Student: The target is a thioesterase from Actinomycetes: MPFTSTTHVRWPDVDQNGHMRTTAYLDAAEDNRMQYFASAGFPVAEFAARRIGPVSHGDDIRYRAELRLLDPVVVELRLAGLASDGARFRLHNRIVRADGRTAATIVTTAGWLDLDARKLVTPSDDLLAVLTGLERTQDFAELPSPLARA

The starting minibinder is: REEVVELSVFNPFAELLGLSGDGDDDDGFDLVELAKQFLDDDDADYEERSEIRASVTPNSIRFAVTLKRN

The two are predicted to dock like this:
Amino acid sequence: MPFTSTTHVRWPDVDQNGHMRTTAYLDAAEDNRMQYFASAGFPVAEFAARRIGPVSHGDDIRYRAELRLLDPVVVELRLAGLASDGARFRLHNRIVRADGRTAATIVTTAGWLDLDARKLVTPSDDLLAVLTGLERTQDFAELPSPLARA
Amino acid sequence: REEVVELSVFNPFAELLGLSGDGDDDDGFDLVELAKQFLDDDDADYEERSEIRASVTPNSIRFAVTLKRN
């Protein structure tokens, strides 16, 4: 089963036409992802204590149906890709309307940044397990590592 | 040719790294080198100076790093 969170379209999320802003979809996906990491033992404080954090490198957003102010939504999270060393991963969010229709999908590719060395690194085994604990997408792919010299 | 790598850093981590929304790297964090690490083309040669454009969302600072091939 995917990780899910619930929320609703808030006032800052809508434009003057009452539709959810493009950046608000990304924000909802990011909130859901950080909620997952926190629920799995990696709140922001834990990332800070370990001096490691995620950095995303690209988003692919597909809009399917409109969302308006106060619409309830469910946000789903799945793993869409992973490098063999865990240094690159891909996350898939589906934003689901109250009627069960997909409002949007967001696919984000990311890596792990050592906050002191300011370089991409492999995750620890327990952080990697947080990623592999997610349900995979049907099109899950093995990704090339940004650290291919290893 | 130009390649654009879009980086996003969640605000708590951006604060820890000393990043700003202005697109300048005041603390020595090298966004260009980070962007290059994400590209899969190890043989590409890029100009030493690259354009960085930044934008801010409620949750993140986003950087568009434009890399120009030599």

Tutor: Every structure and binding outcome here is a computed prediction, not a measurement.

Student: Binder Val9 only grazes target Val55. How would you characterise the predicted impact of Val9 to Ile on the bound state?

Tutor: The modelled bound state is stabilised. Ile9 packs against target Val55, its extra carbon probably closing a hydrophobic gap. This mutant becomes the baseline.

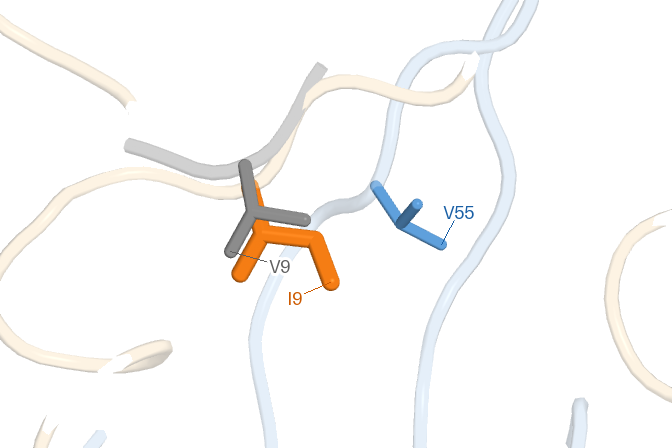
Val9 to Ile beside Val55, with the old side chain gray, the new one orange and target residues blue. Here and below, any dashes link polar atoms that lie close in one sampled model; the text counts only contacts that most of the models share.

Student: Binder Asp27, in a loop, has no steady contact. Can I order Asp27 to Thr without expecting to lose binding?

Tutor: Yes, predicted binding holds steady. Thr27 merely brushes target Arg118, and the baseline stays.

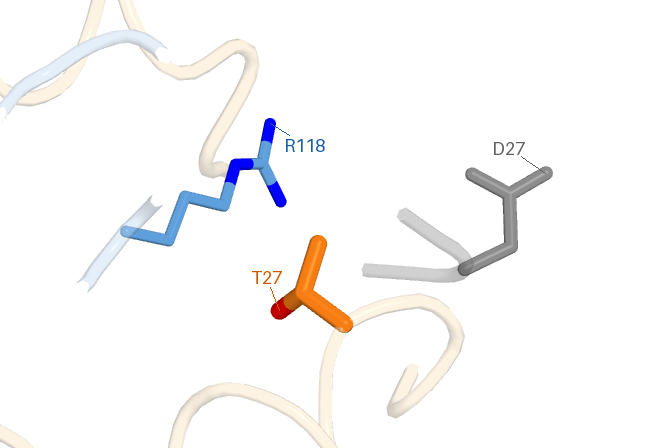
Asp27 to Thr, with target Arg118.

Student: Binder Leu34, in the second helix, rests on target Leu113 and Leu120. Can Leu34 to Arg out-bind the baseline in the predictions?

Tutor: No, it falls short. Arg34 hydrogen-bonds to target Arg118's backbone and touches Lys119, but leaves both leucines. A charged group probably suits that greasy patch poorly.

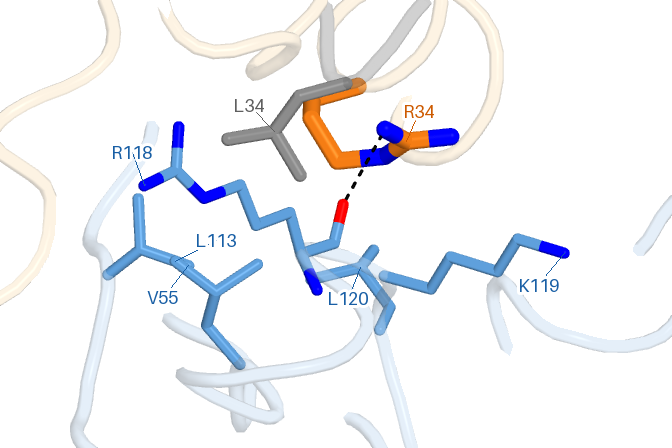
Leu34 to Arg, with target Leu113, Arg118, Lys119 and Leu120.

Student: Binder Glu6 skims target Ser56 to Gly58, while Phe29 packs on target Leu113 and Arg118. Does Glu6 to Asn with Phe29 to Lys reduce predicted binding?

Tutor: No, it holds, and the baseline stays. Asn6 skims the same residues and Lys29 loses contact. Binder Asp27 gains a salt bridge to target Arg118, perhaps compensating.

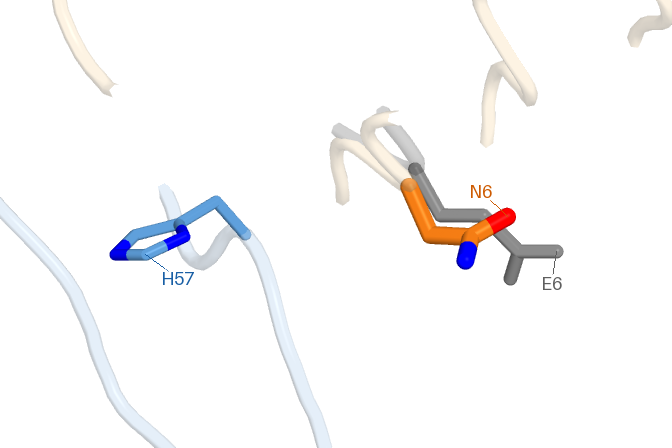
Glu6 to Asn, with target His57.

Student: Binder Ser8 pairs backbones with target Ser56, and Gly28's backbone bonds to target Arg118. Leu7 grazes target Ser56 and His57, and Ser60 grazes target Glu30. What is the modelled impact of Leu7 to Ser, Ser8 to Thr, Gly28 to Asp and Ser60 to Leu?

Tutor: The predicted complex is severely destabilised. No reliable binding arrangement emerges, so no single replacement can be blamed.

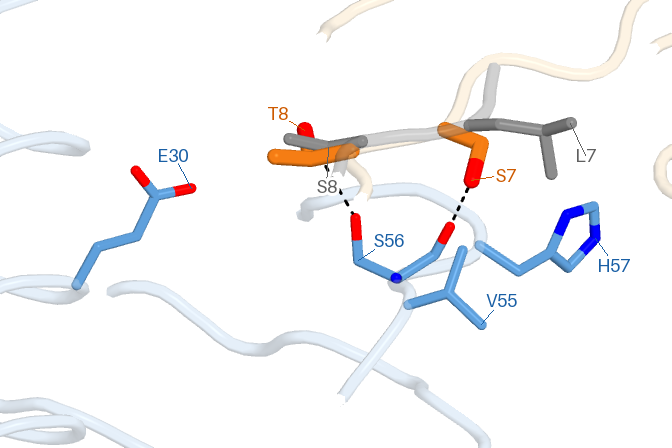
Ser8 to Thr and Leu7 to Ser, with target Glu30, Val55, Ser56 and His57.

Student: Binder Phe38 nestles among target Val55, His57, Gly111 and Leu120. Can I order Phe38 to Tyr and expect to keep binding?

Tutor: No, predicted binding drops sharply, although Tyr38 hydrogen-bonds to the backbones of target Val55 and Gly111. The pocket seems to fit phenylalanine closely, so burying an added hydroxyl may cost more than those bonds repay.

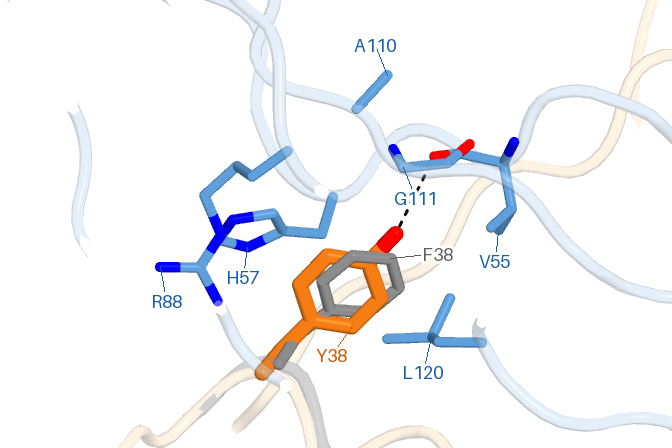
Phe38 to Tyr, with target Val55, His57, Gly111 and Leu120.

Student: Binder Phe13 packs on target Met34, Phe47, Gly53, Pro54 and Leu115. Binder Phe29 and Leu34 share target Leu113, and Asn59 hydrogen-bonds to target Asp27, Glu30 and Asp31. Can Phe13 to Trp, Phe29 to Thr, Leu34 to Asp and Asn59 to Leu together beat the baseline's predicted binding?

Tutor: No, the mutant falls far short, with no trustworthy placement on the target. Disturbing hydrophobic packing and polar bonding together is plausibly too much.

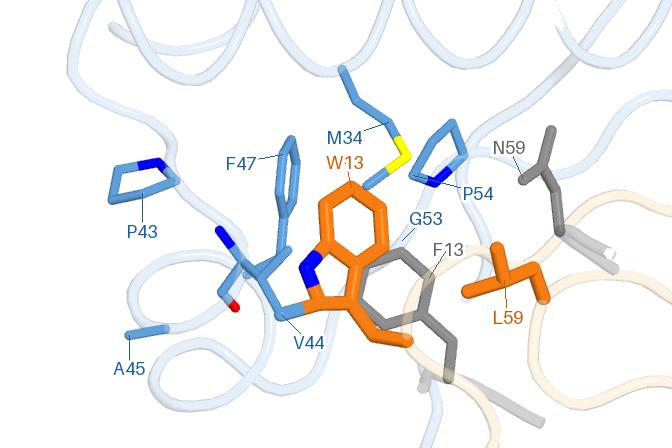
Phe13 to Trp and Asn59 to Leu, with target Met34, Phe47, Gly53 and Pro54.

Student: Binder Phe10 touches target Glu30, Met34 and Pro54, and Pro58 touches target Asp27. Ser20 and Glu33 lack steady contacts. Does combining Phe10 to Tyr, Ser20 to Arg, Glu33 to Asp and Pro58 to Ala reduce predicted binding?

Tutor: No, it increases it, and all four enter the baseline. Tyr10 keeps only target Met34, while Arg20 and Asp33 stay uninvolved. Ala58's backbone and neighbouring Thr57 now hydrogen-bond to target Asp27. Removing proline frees a backbone NH, which may help, but that replacement isn't isolated.

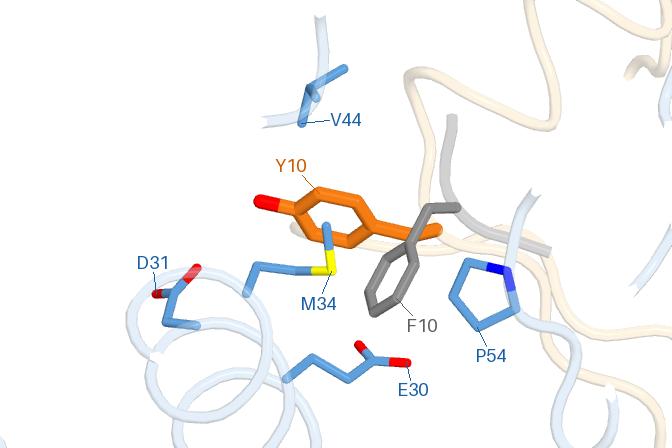
Phe10 to Tyr, with target Glu30, Met34 and Pro54.

Student: Binder Ser60 hydrogen-bonds to target Glu30, and Arg62 forms a salt bridge with target Asp59. How do Ser60 to Tyr and Arg62 to Asn affect the modelled bound state?

Tutor: It is strongly destabilised in the prediction, with no dependable arrangement. Adding bulk and removing positive charge probably both suit this acidic surface badly, though their effects can't be separated.

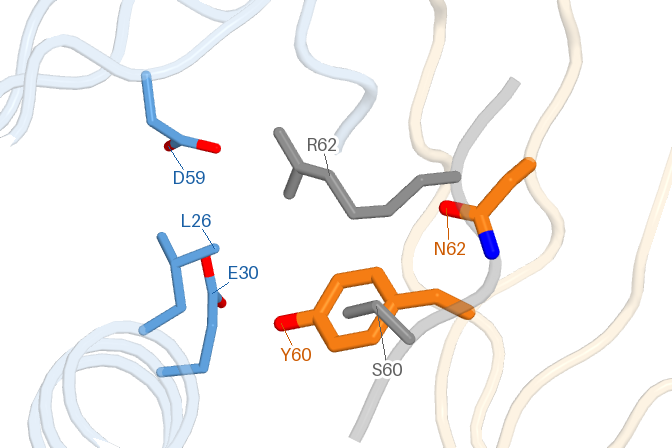
Ser60 to Tyr and Arg62 to Asn, with target Leu26, Glu30 and Asp59.

Student: Binder Tyr10 leans on target Met34, and Asp25 has no steady partner. Can I order Tyr10 to Met with Asp25 to Ser without a predicted loss?

Tutor: Yes, modelled binding improves, making this the baseline. Met10 packs on target Glu30 and Met34, while Ser25 stays uninvolved. Methionine's flexibility may fit better, though either replacement could be responsible.

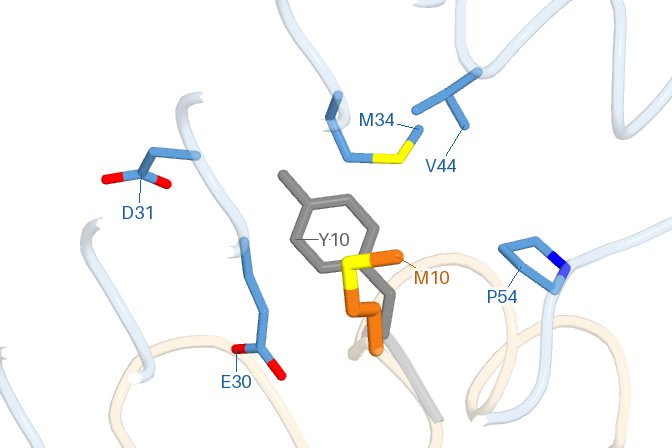
Tyr10 to Met, with target Glu30 and Met34.

Student: Binder Leu7 touches target His57, Pro12 touches target Val44, Phe38 fills its pocket, and Thr57 contacts target Thr23 and Asp27. Can Leu7 to Trp, Pro12 to Tyr, Phe38 to Arg and Thr57 to Ala out-bind the baseline in the model?

Tutor: No, predicted binding is far weaker. Trp7 adds target Val55 and Tyr12 adds target Ala48, but Ala57 loses the hydrogen bond and Arg38 abandons target Val55, Gly111 and Leu120. The vacated pocket is a likely contributor.

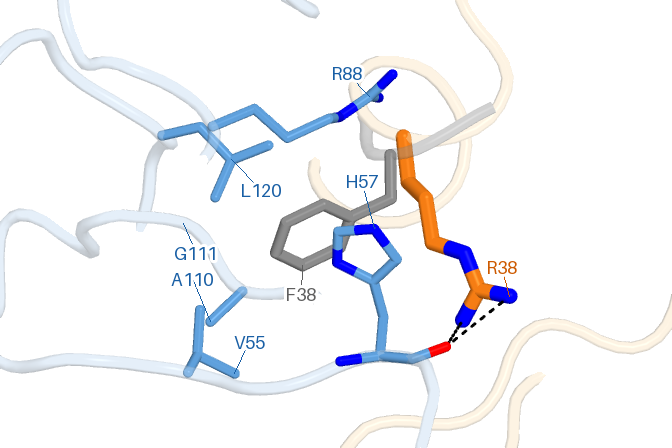
Phe38 to Arg, with target Val55, His57, Gly111 and Leu120.

Student: Binder Ser8 pairs with target Ser56, and Leu16 packs on target Ala48 and Leu115. Binder Asp27 and Asp40 form salt bridges with target Arg118 and Arg88, respectively. Do Ser8 to Ala, Leu16 to Met, Asp27 to Thr and Asp40 to Gly reduce predicted binding?

Tutor: No, they increase it, and all are carried forward. Ala8 and Met16 keep the same partners, Thr27 hydrogen-bonds to target Arg118, and Gly40 just grazes target Pro146. The contacts don't explain the gain, but both salt bridges appear dispensable.

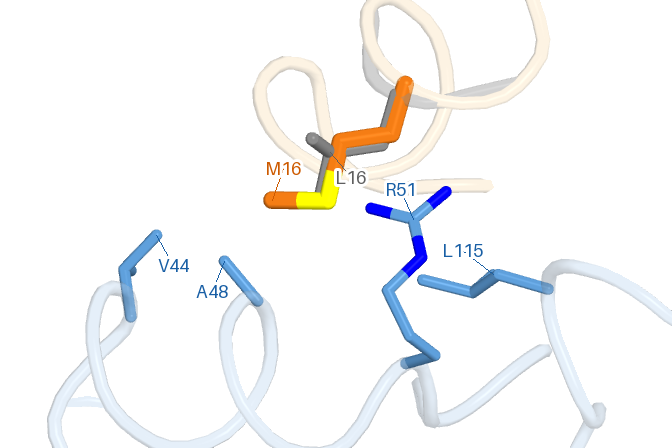
Leu16 to Met, with target Ala48 and Leu115.

Student: Binder Glu6 now pairs backbones with target Gly58, and Ala64 has no steady contact. What is the predicted impact of Glu6 to Asp with Ala64 to Arg?

Tutor: The modelled bound state is essentially unaltered, so the baseline stands. Asp6 keeps the pairing, and Arg64 finds no partner.

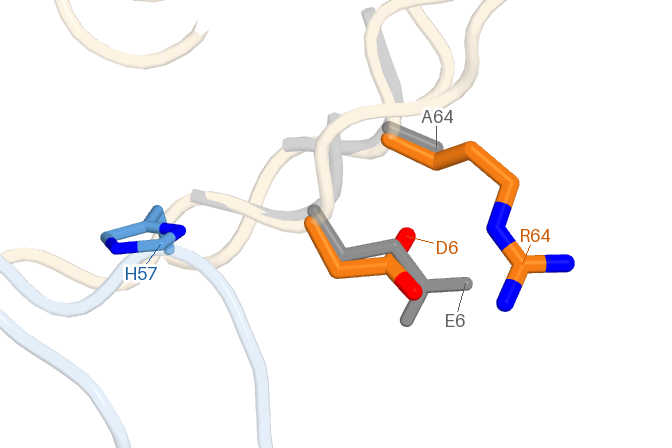
Glu6 to Asp and Ala64 to Arg, with target His57.

Student: Binder Pro12 touches target Val44, Leu17 packs on target Leu113 and Leu115, and Gly28 brushes target Arg118. Arg62 contacts target Leu26, Glu30 and Asp59. Can I order Pro12 to Tyr, Leu17 to Tyr, Gly28 to Glu and Arg62 to Ile and expect to keep binding?

Tutor: No, predicted binding falls steeply. Both tyrosines add contacts and Glu28 forms a salt bridge with target Arg118, but binder Thr27 loses its bonds there. Ile62 gives up both of arginine's salt bridges, possibly a substantial cost.

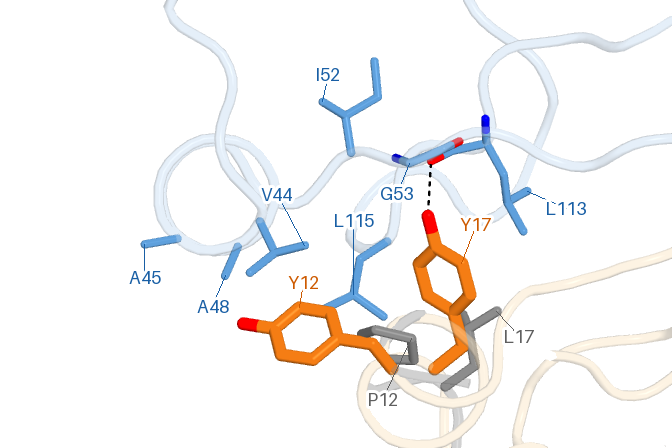
Leu17 to Tyr and Pro12 to Tyr, with target Val44, Ala48, Leu113 and Leu115.

Student: Starting again from binder Leu17 against those two target leucines, can Leu17 to Tyr alone out-bind the baseline in the predictions?

Tutor: No, it falls short, though less drastically. Tyr17 keeps both and adds target Val55, but binder Thr27 loses a hydrogen bond to target Arg118. The larger ring may nudge that loop.

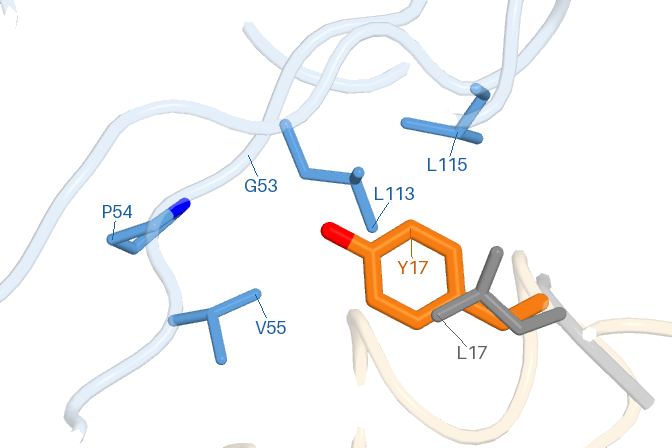
Leu17 to Tyr, with target Val55, Leu113 and Leu115.

Student: Binder Met16 touches target Ala48 and Leu115, Phe29 touches target Leu113 and Arg118, Phe38 occupies its pocket, and Asn59 contacts target Asp27, Glu30 and Asp31. Do Met16 to Ala, Phe29 to Leu, Phe38 to Met and Asn59 to Asp reduce predicted binding?

Tutor: Yes, greatly. Ala16 hardly reaches the target, Leu29 loses target Leu113, and Met38 loses target Val55 and Gly111. Asp59 puts negative charge beside three target acids. Thinner packing and repulsion probably add up.

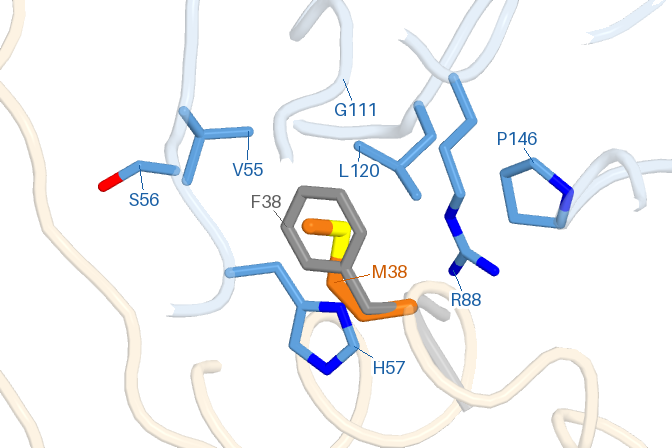
Phe38 to Met, with target Val55, His57, Gly111 and Leu120.

Student: Given binder Glu6's backbone pairing with target Gly58, how does Glu6 to Asp alone affect the modelled bound state?

Tutor: It is practically unaltered in the prediction, and the baseline stays. The pairing persists, presumably because it doesn't use the side chain.

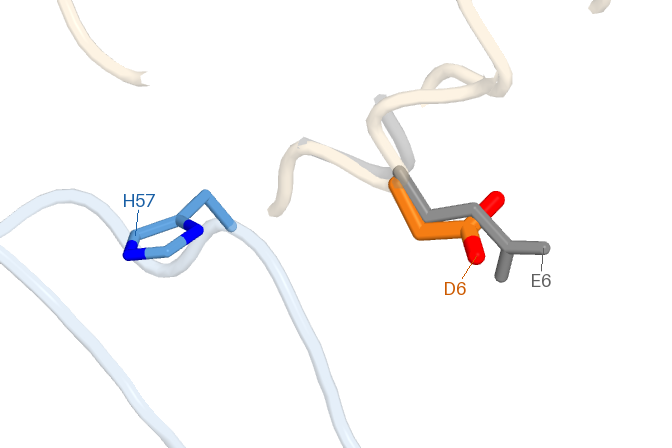
Glu6 to Asp, with target His57.

Student: Binder Ala8 pairs with target Ser56, Met10 touches target Glu30 and Met34, and Pro12 touches target Val44. Phe13 packs on target Met34, Phe47, Gly53 and Pro54. Can I order Ala8 to Gln, Met10 to His, Pro12 to Met and Phe13 to Tyr without a predicted loss?

Tutor: No, modelled binding drops. Gln8 adds a hydrogen bond to target Glu30 and Met12 keeps its partner, but His10 barely makes contact and Tyr13 trades target Met34 for Leu115. Uncovering that methionine may contribute.

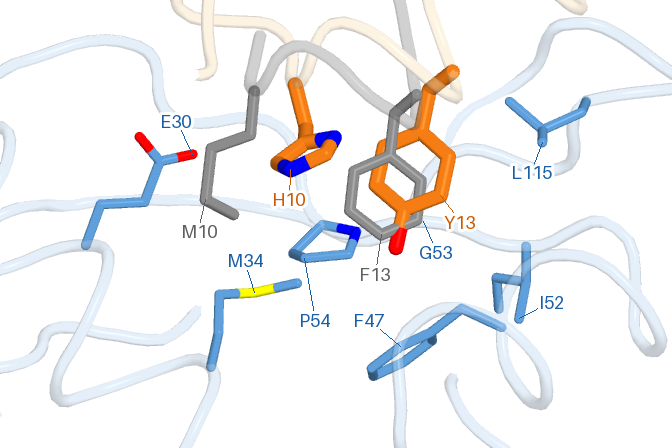
Phe13 to Tyr and Met10 to His, with target Glu30, Met34, Phe47 and Leu115.

Student: Binder Glu6 pairs with target Gly58, and Asp42 has no steady contact. Can Glu6 to Asp with Asp42 to Glu beat the baseline's predicted binding?

Tutor: No, it ties. Asp6 keeps the pairing, and Glu42 only skims target Lys119.

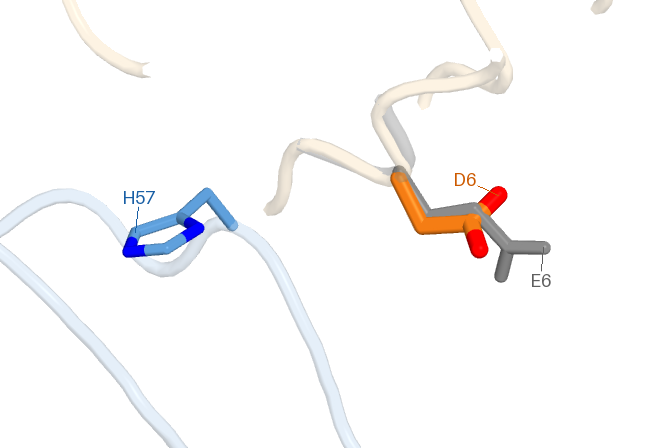
Glu6 to Asp, with target His57.

Student: Which design is best overall?

Tutor: The baseline that gained Ala8, Met16, Thr27 and Gly40. Its interface is confidently modelled, and its predicted binding is far better than the start's: REEVVELAIMNPFAEMLGLRGDGDSDTGFDLVDLAKQFLGDDDADYEERSEIRASVTANSIRFAVTLKRN

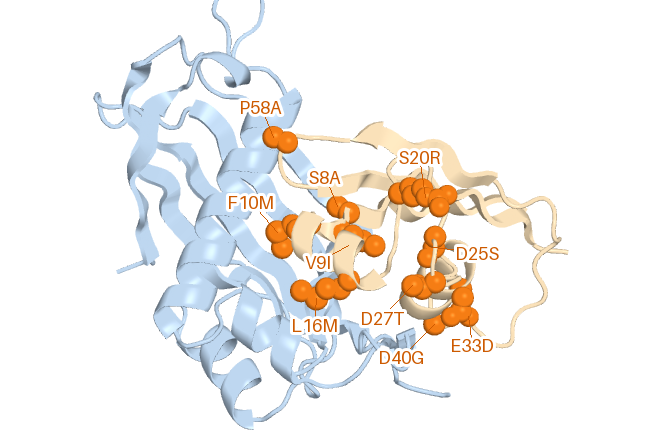
The final complex, with the target pale blue, the binder pale orange and side chains differing from the start as orange spheres.

Student: What does this target want from a binder?

Tutor: The predictions favor a strand whose positions 6 and 8 pair backbones with target Gly58 and Ser56, with Ile9 packed on target Val55. They favor a hydrophobic face: binder Met10 and Phe13 over target Met34, Leu17 against target Leu113 and Leu115, Leu34 on target Leu120, and Phe38 in the pocket by target Val55 and Gly111.

Along the target's acidic patch of Asp27, Glu30, Asp31 and Asp59, they favor hydrogen-bond donors at binder 57, 59 and 60 and a positive Arg62, though that evidence comes from combined replacements.

Binder positions 6, 27 and 29 look more forgiving. The predictions argue against tyrosine at 17 or 38, arginine at 34, and probably negative charge at 59. Extra hydrogen bonds don't appear to make up for spoiling a close hydrophobic fit.